Client: A tryptophan lies in a loop of this site, beside a glycine and a leucine. The target is a bacterial SET domain-containing protein: MTNIKACLGYIKDTGTSKGRGVFASRRISTGELVEACPVVLLSPYWAQFPEELKRLLFNWGHLTKGEPAGCLALGWGSMYNHANPANLRYVALAEEQQLHFIAARDIEIHEELTINYNHTGGNVSSTDDVWFRKHGVALIT

The starting minibinder has 71 residues: GNSIEDAIEAFLEEYPEEDEPFYRNLKILLEILRFLRKNGLGNKEELERLEKRVEEGLRDYRERKREERKQ

Folding the sequences together gives this model.
């Protein structure tokens, strides 16, 4: 029924204050679908969450250009660390209630898979101030 | 039901129990449910039921990992 696809990556401690990250399990070509994960919509309560919880969420409303909503990305979707430029781009599919993470460039095995929390595209530096996901997420153990 | 309940039911049915992301996702969901309940956001009885279901999922995952280590 669902079109979910597990990430082409594995989880490893980065050895930094970012905690754990997701790393490529094999070489990934530009344009390959890396993960298709379902999301949990948290409307109407999303705006009332403290910042620590909001930092675990994506801004579904901005991503879909729809009504205000936050979402928790399941699977690996909430585990990608931020980079600018990033090597993944991401898109929200509103009807499927999924986030798709797509290689924005060729990625070598064991390279960290990253997204830009302020820009849905990858492989370009951005100066956008749009918030698709907040920085400073503390990892929950 | 509300959107939170529907999403949690779908999650519990969709993800394989043996994946590490499954475990992490359940821990985050539990934090969210506890926040909602402690702050009176949503239906208390439903939130308590969902907390128990998530806690059961976590318990089952931990037991499975203990059995795997014995092999």
């Amino acid at each position: 029924m669902t079109n979910i696809k597990a990430c082409l990556g594995y989880i490893k401690d980065t050895g930094t204050s970012k905690g754990r990250g997701v790393f490529a399990s094999r070489r990934i070509s530009t344009g390959e679908l890396v993960e298709a994960c379902p999301v949990v919509l948290l409307s109407p309560y999303w705006a009332q969450f403290p910042e620590e919880l909001k930092r675990l969420l994506f801004n579904w409303g901005h991503l879909t250009k729809g009504e205000p909503a936050g979402c928790l990305a399941l699977g690996w979707g909430s585990m990608y660390n931020h980079a600018n430029p990033a090597n993944l781009r991401y898109v929200a599919l509103a009807e499927e209630q999924q986030l798709h993470f797509i290689a924005a460039r060729d990625i070598e095995i064991h390279e960290e898979l990253t997204i830009n929390y302020n820009h849905t595209g990858g492989n370009v530096s951005s100066t956008d101030d749009v918030w698709f996901r907040k920085h400073g997420v503390a990892l929950i153990t | 039901g509300n959107s939170i309940e529907d999403a949690i039911e779908a999650f519990l049915e969709e993800y394989p129990e043996e994946d590490e992301p499954f475990y992490r996702n359940l821990k985050i969901l539990l934090e969210i449910l506890r926040f909602l309940r402690k702050n009176g956001l949503g239906n208390k009885e439903e939130l308590e039921r969902l907390e128990k279901r998530v806690e059961e999922g976590l318990r089952d995952y931990r037991e499975r990992k203990r059995e795997e280590r014995k092999q």

Consultant: Its first two helices and nearby loops cover that mostly hydrophobic surface. Every structure and binding outcome here comes from computation, not experiment.

Client: What does F11Q+R24Y+K27L do? Binder Phe11 rests on target Leu74, and Lys27 grazes target Thr141. Arg24 sits near target Arg20, hydrogen-bonding to Ser78 and touching Met79.

Consultant: Computed binding holds level, so the start remains the current lead. Tyr24 hydrogen-bonds to target Arg20, while Gln11 hardly reaches target Leu74. Relieved charge repulsion may offset lost packing.

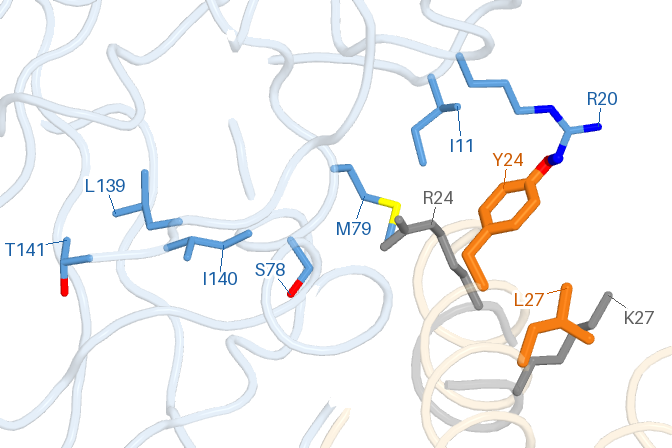
R24Y and K27L near target Arg20, Met79 and Thr141, with old side chains gray, new ones orange and target residues blue. In every panel, a dashed line is a polar contact in that particular model; some don't hold up in repeat predictions, and the text doesn't count them.

Client: And Y15D+P21A? Binder Tyr15 lies against target Ile4, Pro38 and Gly75, and Pro21 against target Ile11, Gly75, Trp76 and Met79.

Consultant: Computed binding goes down, and no reliable pose emerges. Aspartate probably suits tyrosine's nonpolar surroundings poorly, though this design doesn't separate the substitutions.

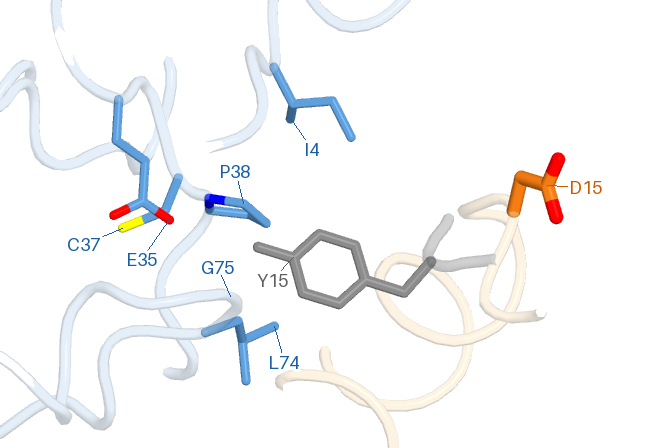
Y15D laid onto the earlier pose, near target Ile4, Glu35 and Pro38.

Client: What about F11Y+Y15D+P21A, which also changes the ring on target Leu74?

Consultant: It is a predicted loss, again without a dependable pose. Adding a hydroxyl at binder position 11 evidently doesn't rescue the pair.

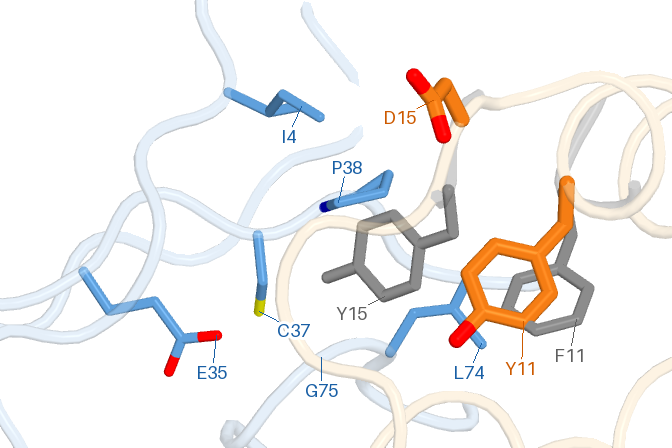
Y15D and F11Y laid onto the earlier pose, near target Pro38 and Leu74.

Client: How does I4M fare? Binder Ile4 only brushes target Leu41 and Leu42.

Consultant: Computed binding goes up, making this the current lead. Met4 settles on target Val40, although binder Pro21 leaves target Ile11. The longer, unbranched side chain probably fits this hydrophobic strand better.

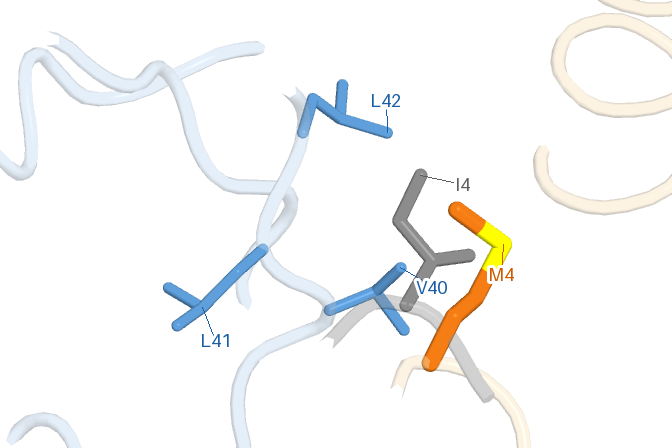
I4M near target Val40, Leu41 and Leu42, with the old binder laid onto the new pose.

Client: And N2D? Binder Asn2 touches target Gln97.

Consultant: The prediction is essentially unchanged, so Asn2 stays. Asp2 has no lasting contact, but binder Tyr15 gains a hydrogen bond to the target's Ala36 backbone, perhaps compensating.

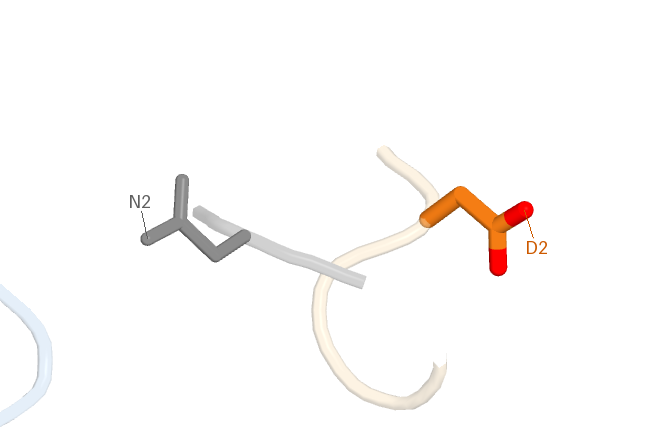
N2D, with the old binder laid onto the new pose and no target residue close enough to draw.

Client: What of N2E+A7E+L41F? Those binder residues meet target Gln97, Val40 and Tyr45, respectively.

Consultant: That brings a large predicted loss. With no trustworthy pose, I can only suspect that glutamate is too big and charged for alanine's place against target Val40.

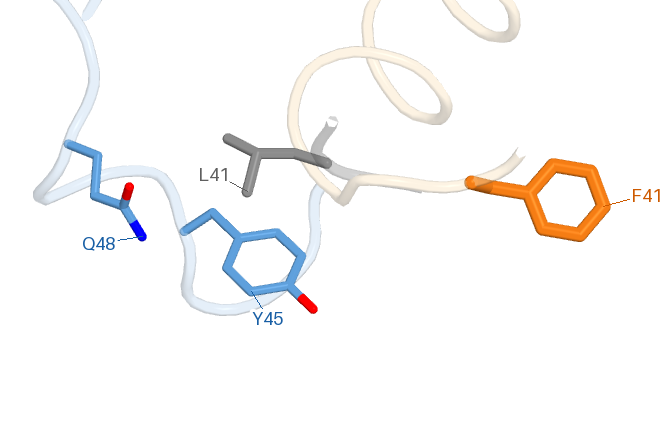
L41F laid onto the earlier pose, beside target Tyr45 and Gln48.

Client: Take R24K+N25V. Binder Arg24 touches target Met79 near Arg20, while Asn25 lies on target Leu74 and Gly75, hydrogen-bonding to the glycine's backbone.

Consultant: The pair is computed to be unfavorable. Lys24 keeps the repulsion without the packing, and Val25 retains only target Leu74. Valine's side chain cannot hydrogen-bond, which may contribute.

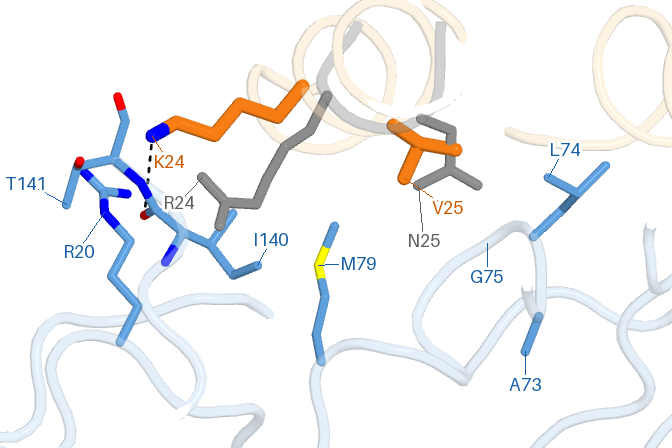
N25V and R24K near target Arg20, Leu74 and Gly75.

Client: And I8Q+Y15K+F35W? Binder Ile8 skims target Val40. Tyr15 touches target Ile4, Ala6, Gly75 and Trp76 and hydrogen-bonds to Glu35. Binder Phe35 covers target Gln48, Phe49 and Pro50.

Consultant: Computed binding falls sharply, leaving no credible pose. Lysine may fail to replace the ring's packing, or tryptophan may be too bulky.

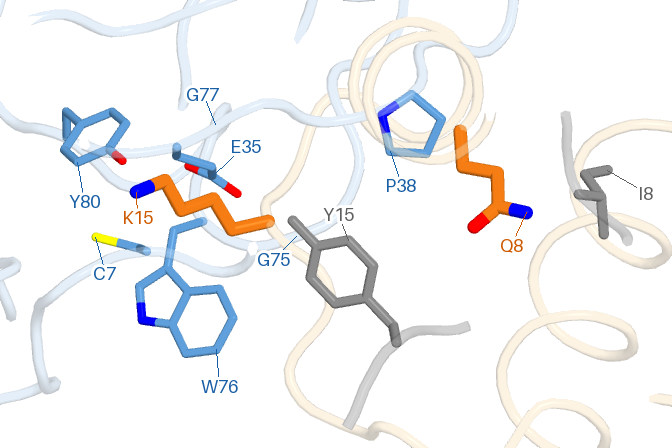
Y15K and I8Q laid onto the earlier pose, near target Glu35, Pro38 and Trp76.

Client: What happens with M4V+L41M? Binder Met4 contacts target Val40, and binder Leu41 contacts target Tyr45.

Consultant: The predicted loss is large. Both contacts survive and Met41 adds target Gln48, but binder Leu29 loses target Leu74 and binder Phe35 loses target Gln48. These shifts don't readily explain so steep a drop.

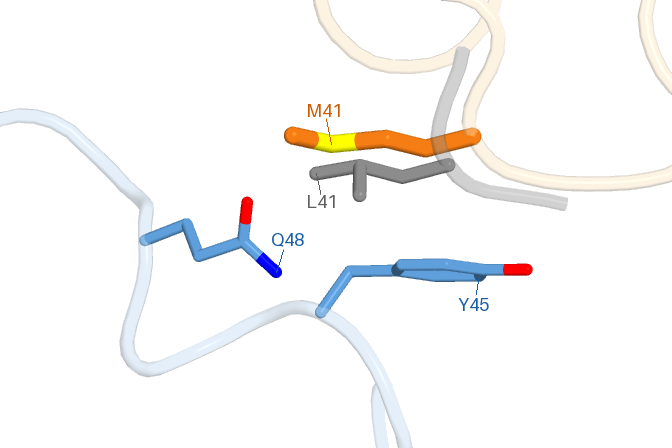
L41M beside target Tyr45 and Gln48.

Client: How about P21A+L36M+E45R? Binder Pro21 sits on target Trp76 and Met79, Leu36 meets target Phe49, and Glu45 has no stable partner.

Consultant: This is computed to be favorable, and all three join Met4 in the current lead. Ala21 keeps both contacts, Met36 adds target Tyr45, and Arg45 stays unengaged. Methionine spanning two aromatic rings may help, though its effect isn't isolated.

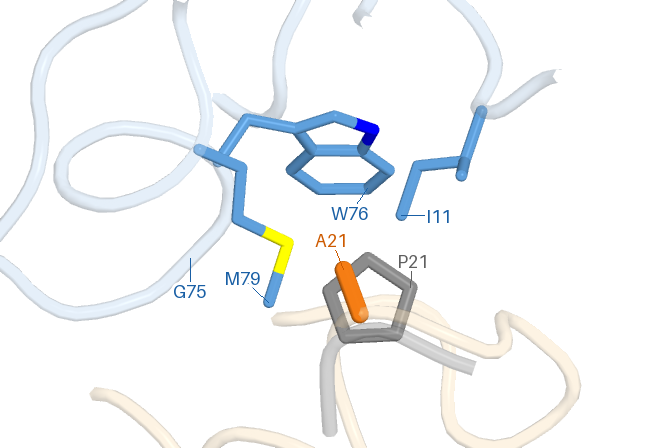
P21A near target Trp76 and Met79.

Client: And F11Q+Y15D+D60E? Binder Phe11 touches target Leu74 and Gly75. Tyr15 nestles among target residues including Ile4, Pro38 and Trp76, hydrogen-bonding to Glu35. Binder Asp60 has no regular contact.

Consultant: Computed binding goes down steeply. Gln11 still meets target Leu74, but neither Asp15 nor Glu60 engages. Swapping a broad ring for a short acid near target Glu35 is the likeliest cause.

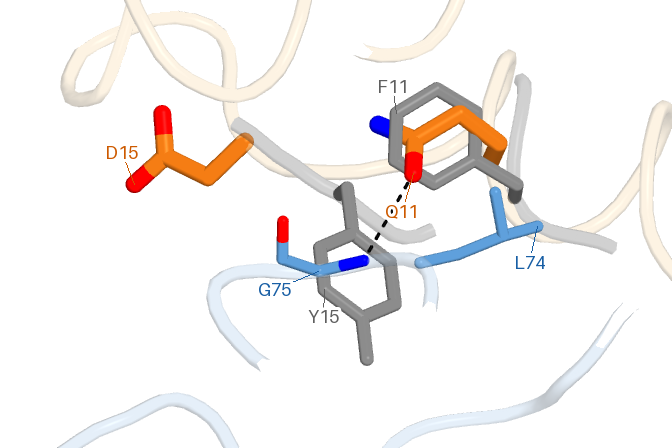
Y15D and F11Q near target Leu74 and Gly75, with the old binder laid onto the new pose.

Client: Consider N25L+E31N+F35V. Binder Asn25 bonds to the target's Gly75 backbone, Glu31 touches target Leu53, and Phe35 spans target Gln48 to Pro50.

Consultant: It is computed to be strongly unfavorable. Much of the packing persists, but Leu25 lacks the hydrogen bond and Val35 misses target Gln48. Both the missing bond and the smaller side chain could matter.

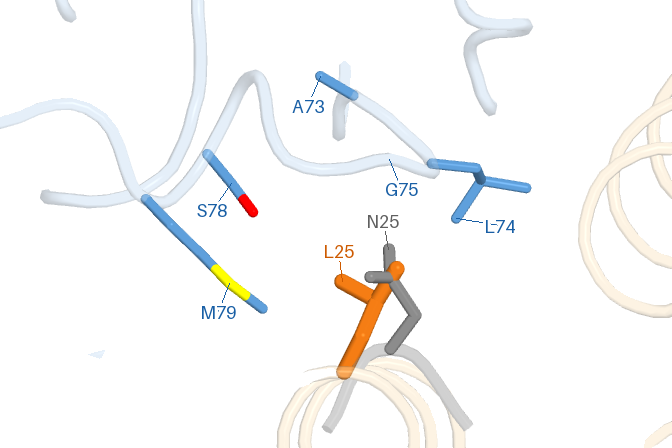
N25L near target Leu74 and Gly75.

Client: What about R24H+E31R? Binder Arg24 lies against target Arg20 and Met79, and Glu31 against target Leu53.

Consultant: Computed binding barely moves, and the current lead stands. His24 keeps target Met79 without the repulsion, and Arg31 forms a salt bridge with target Glu52. The contacts don't explain why no gain follows.

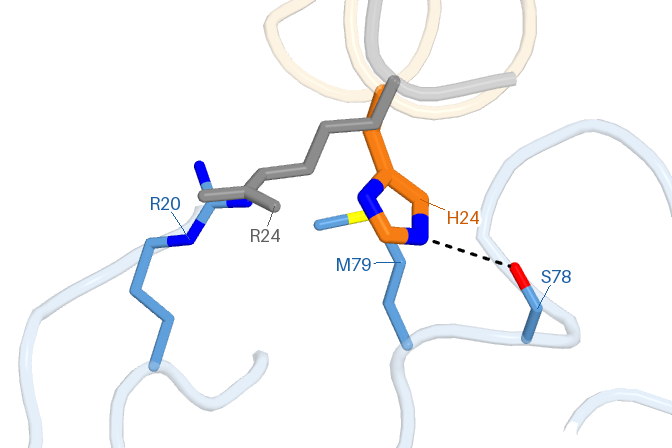
R24H near target Arg20, Ser78 and Met79.

Client: And D6Y+R24H? Binder Asp6 has no persistent contact, and Arg24 is as before.

Consultant: A predicted gain makes this the current lead. Tyr6 lies on target Met1 and Gln97, hydrogen-bonding to the Met1 backbone, while His24 touches target Trp76 and Met79. Since R24H also appears in a neutral design, tyrosine is the likelier contributor, but neither is tested alone.

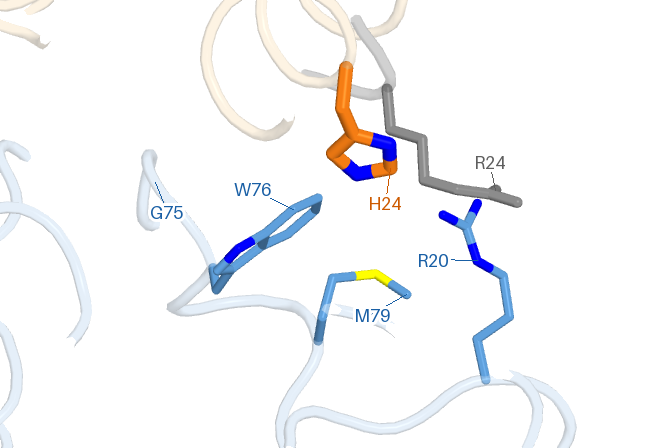
R24H near target Arg20, Trp76 and Met79.

Client: What does A7N+E31R+L58I do? Binder Ala7 sits on target Val40, while Glu31 and Leu58 have no steady partners here.

Consultant: Computed binding drops, even though Asn7 hydrogen-bonds to target Gln97 and the Val39 backbone. Arg31 only grazes the target, and Ile58 stays clear. The new bonds may not repay burying a polar group and losing the Val40 contact.

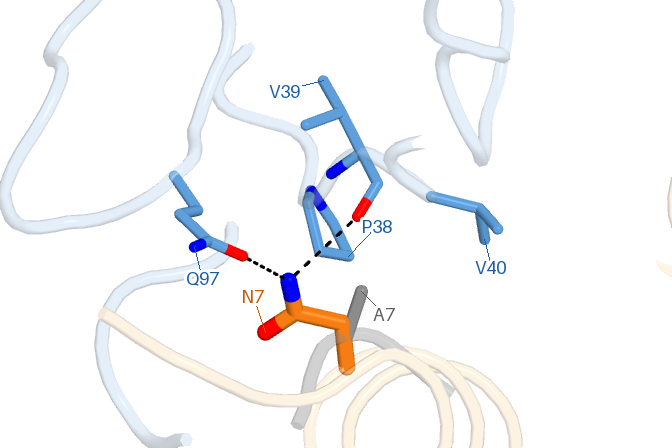
A7N among target Pro38, Val39, Val40 and Gln97.

Client: And A7N+F11M+Y15D? Binder Ala7 meets target Val40, Phe11 meets target Pro38 and Leu74, and Tyr15 meets target Ile4, Ala6 and Gly75.

Consultant: There is a large predicted loss. Asn7 scarcely reaches target Gln97, Met11 keeps only target Leu74, and Asp15 disengages. Binder Glu14 and Pro16 lose contacts too, suggesting that this whole stretch loosens.

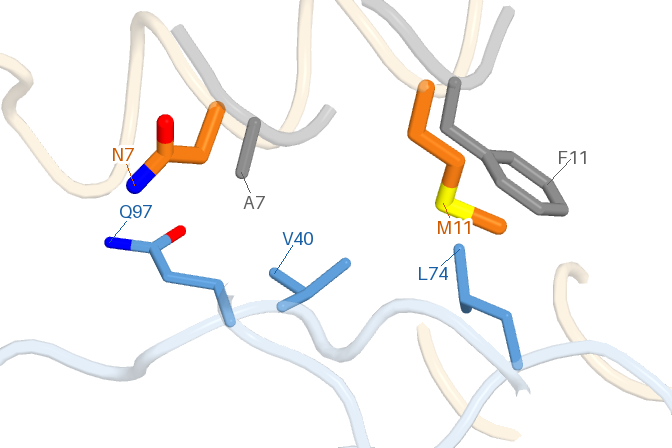
A7N and F11M near target Val40, Leu74 and Gln97, with the old binder laid onto the new pose.

Client: How does Y6F+F11Y+I28T fare? Binder Tyr6 holds target Met1 and Gln97, Phe11 is as before, and Ile28 touches target Leu56 and Leu72.

Consultant: The set is computed to be unfavorable. Tyr11 preserves its position's contacts, but Phe6 lets go and Thr28 loses target Leu56. The missing hydroxyl at 6 and the smaller, polar residue at 28 are both plausible causes.

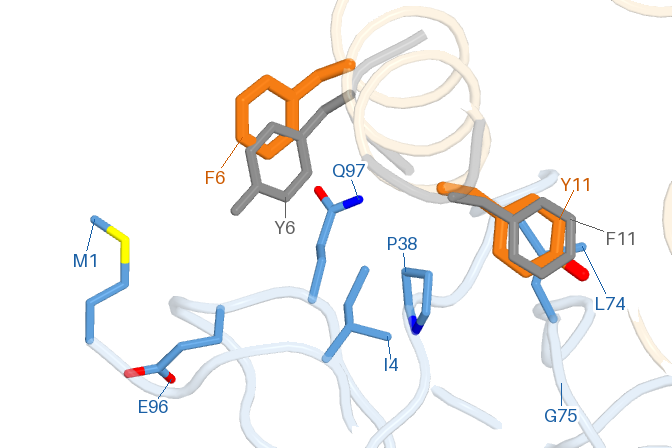
F11Y and Y6F near target Met1, Pro38, Leu74 and Gln97.

Client: Which design is best overall?

Consultant: The one carrying I4M+D6Y+P21A+R24H+L36M+E45R, a large predicted gain over the start with a confidently modelled interface: GNSMEYAIEAFLEEYPEEDEAFYHNLKILLEILRFMRKNGLGNKRELERLEKRVEEGLRDYRERKREERKQ

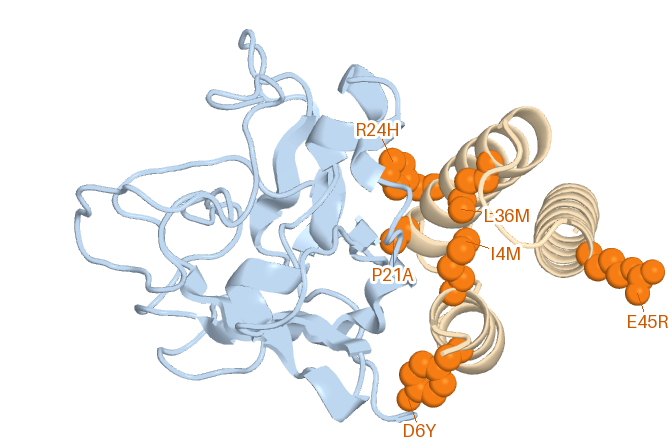
The final complex, with the target pale blue, the binder pale orange and side chains that differ from the start as orange spheres.

Client: So what does this target want from a binder?

Consultant: The predictions favor broad hydrophobic packing with a few hydrogen bonds to the target's backbone. On the binder's first helix, that means methionine at 4 and a small alanine at 7 against target Val40, with tyrosine at 6 reaching target Met1. Phenylalanine at 11 covers target Leu74, and tyrosine at 15 fits between target Ile4 and Gly75.

On the second helix, they favor asparagine at 25 for the target's Gly75 backbone, and accept alanine at 21 and histidine at 24 beside target Trp76. Binder Ile28, Ile32, Phe35 and Met36, followed by Leu41, cover the patch around target Tyr45, Phe49, Leu53 and Leu56.

They disfavor designs with a charge at binder position 15, larger polar residues at 7, or aliphatic residues at 25, and extra polar contacts don't guarantee a predicted gain. Of the retained substitutions only I4M is tested alone, so the other preferences are inferred from combinations and modelled contacts.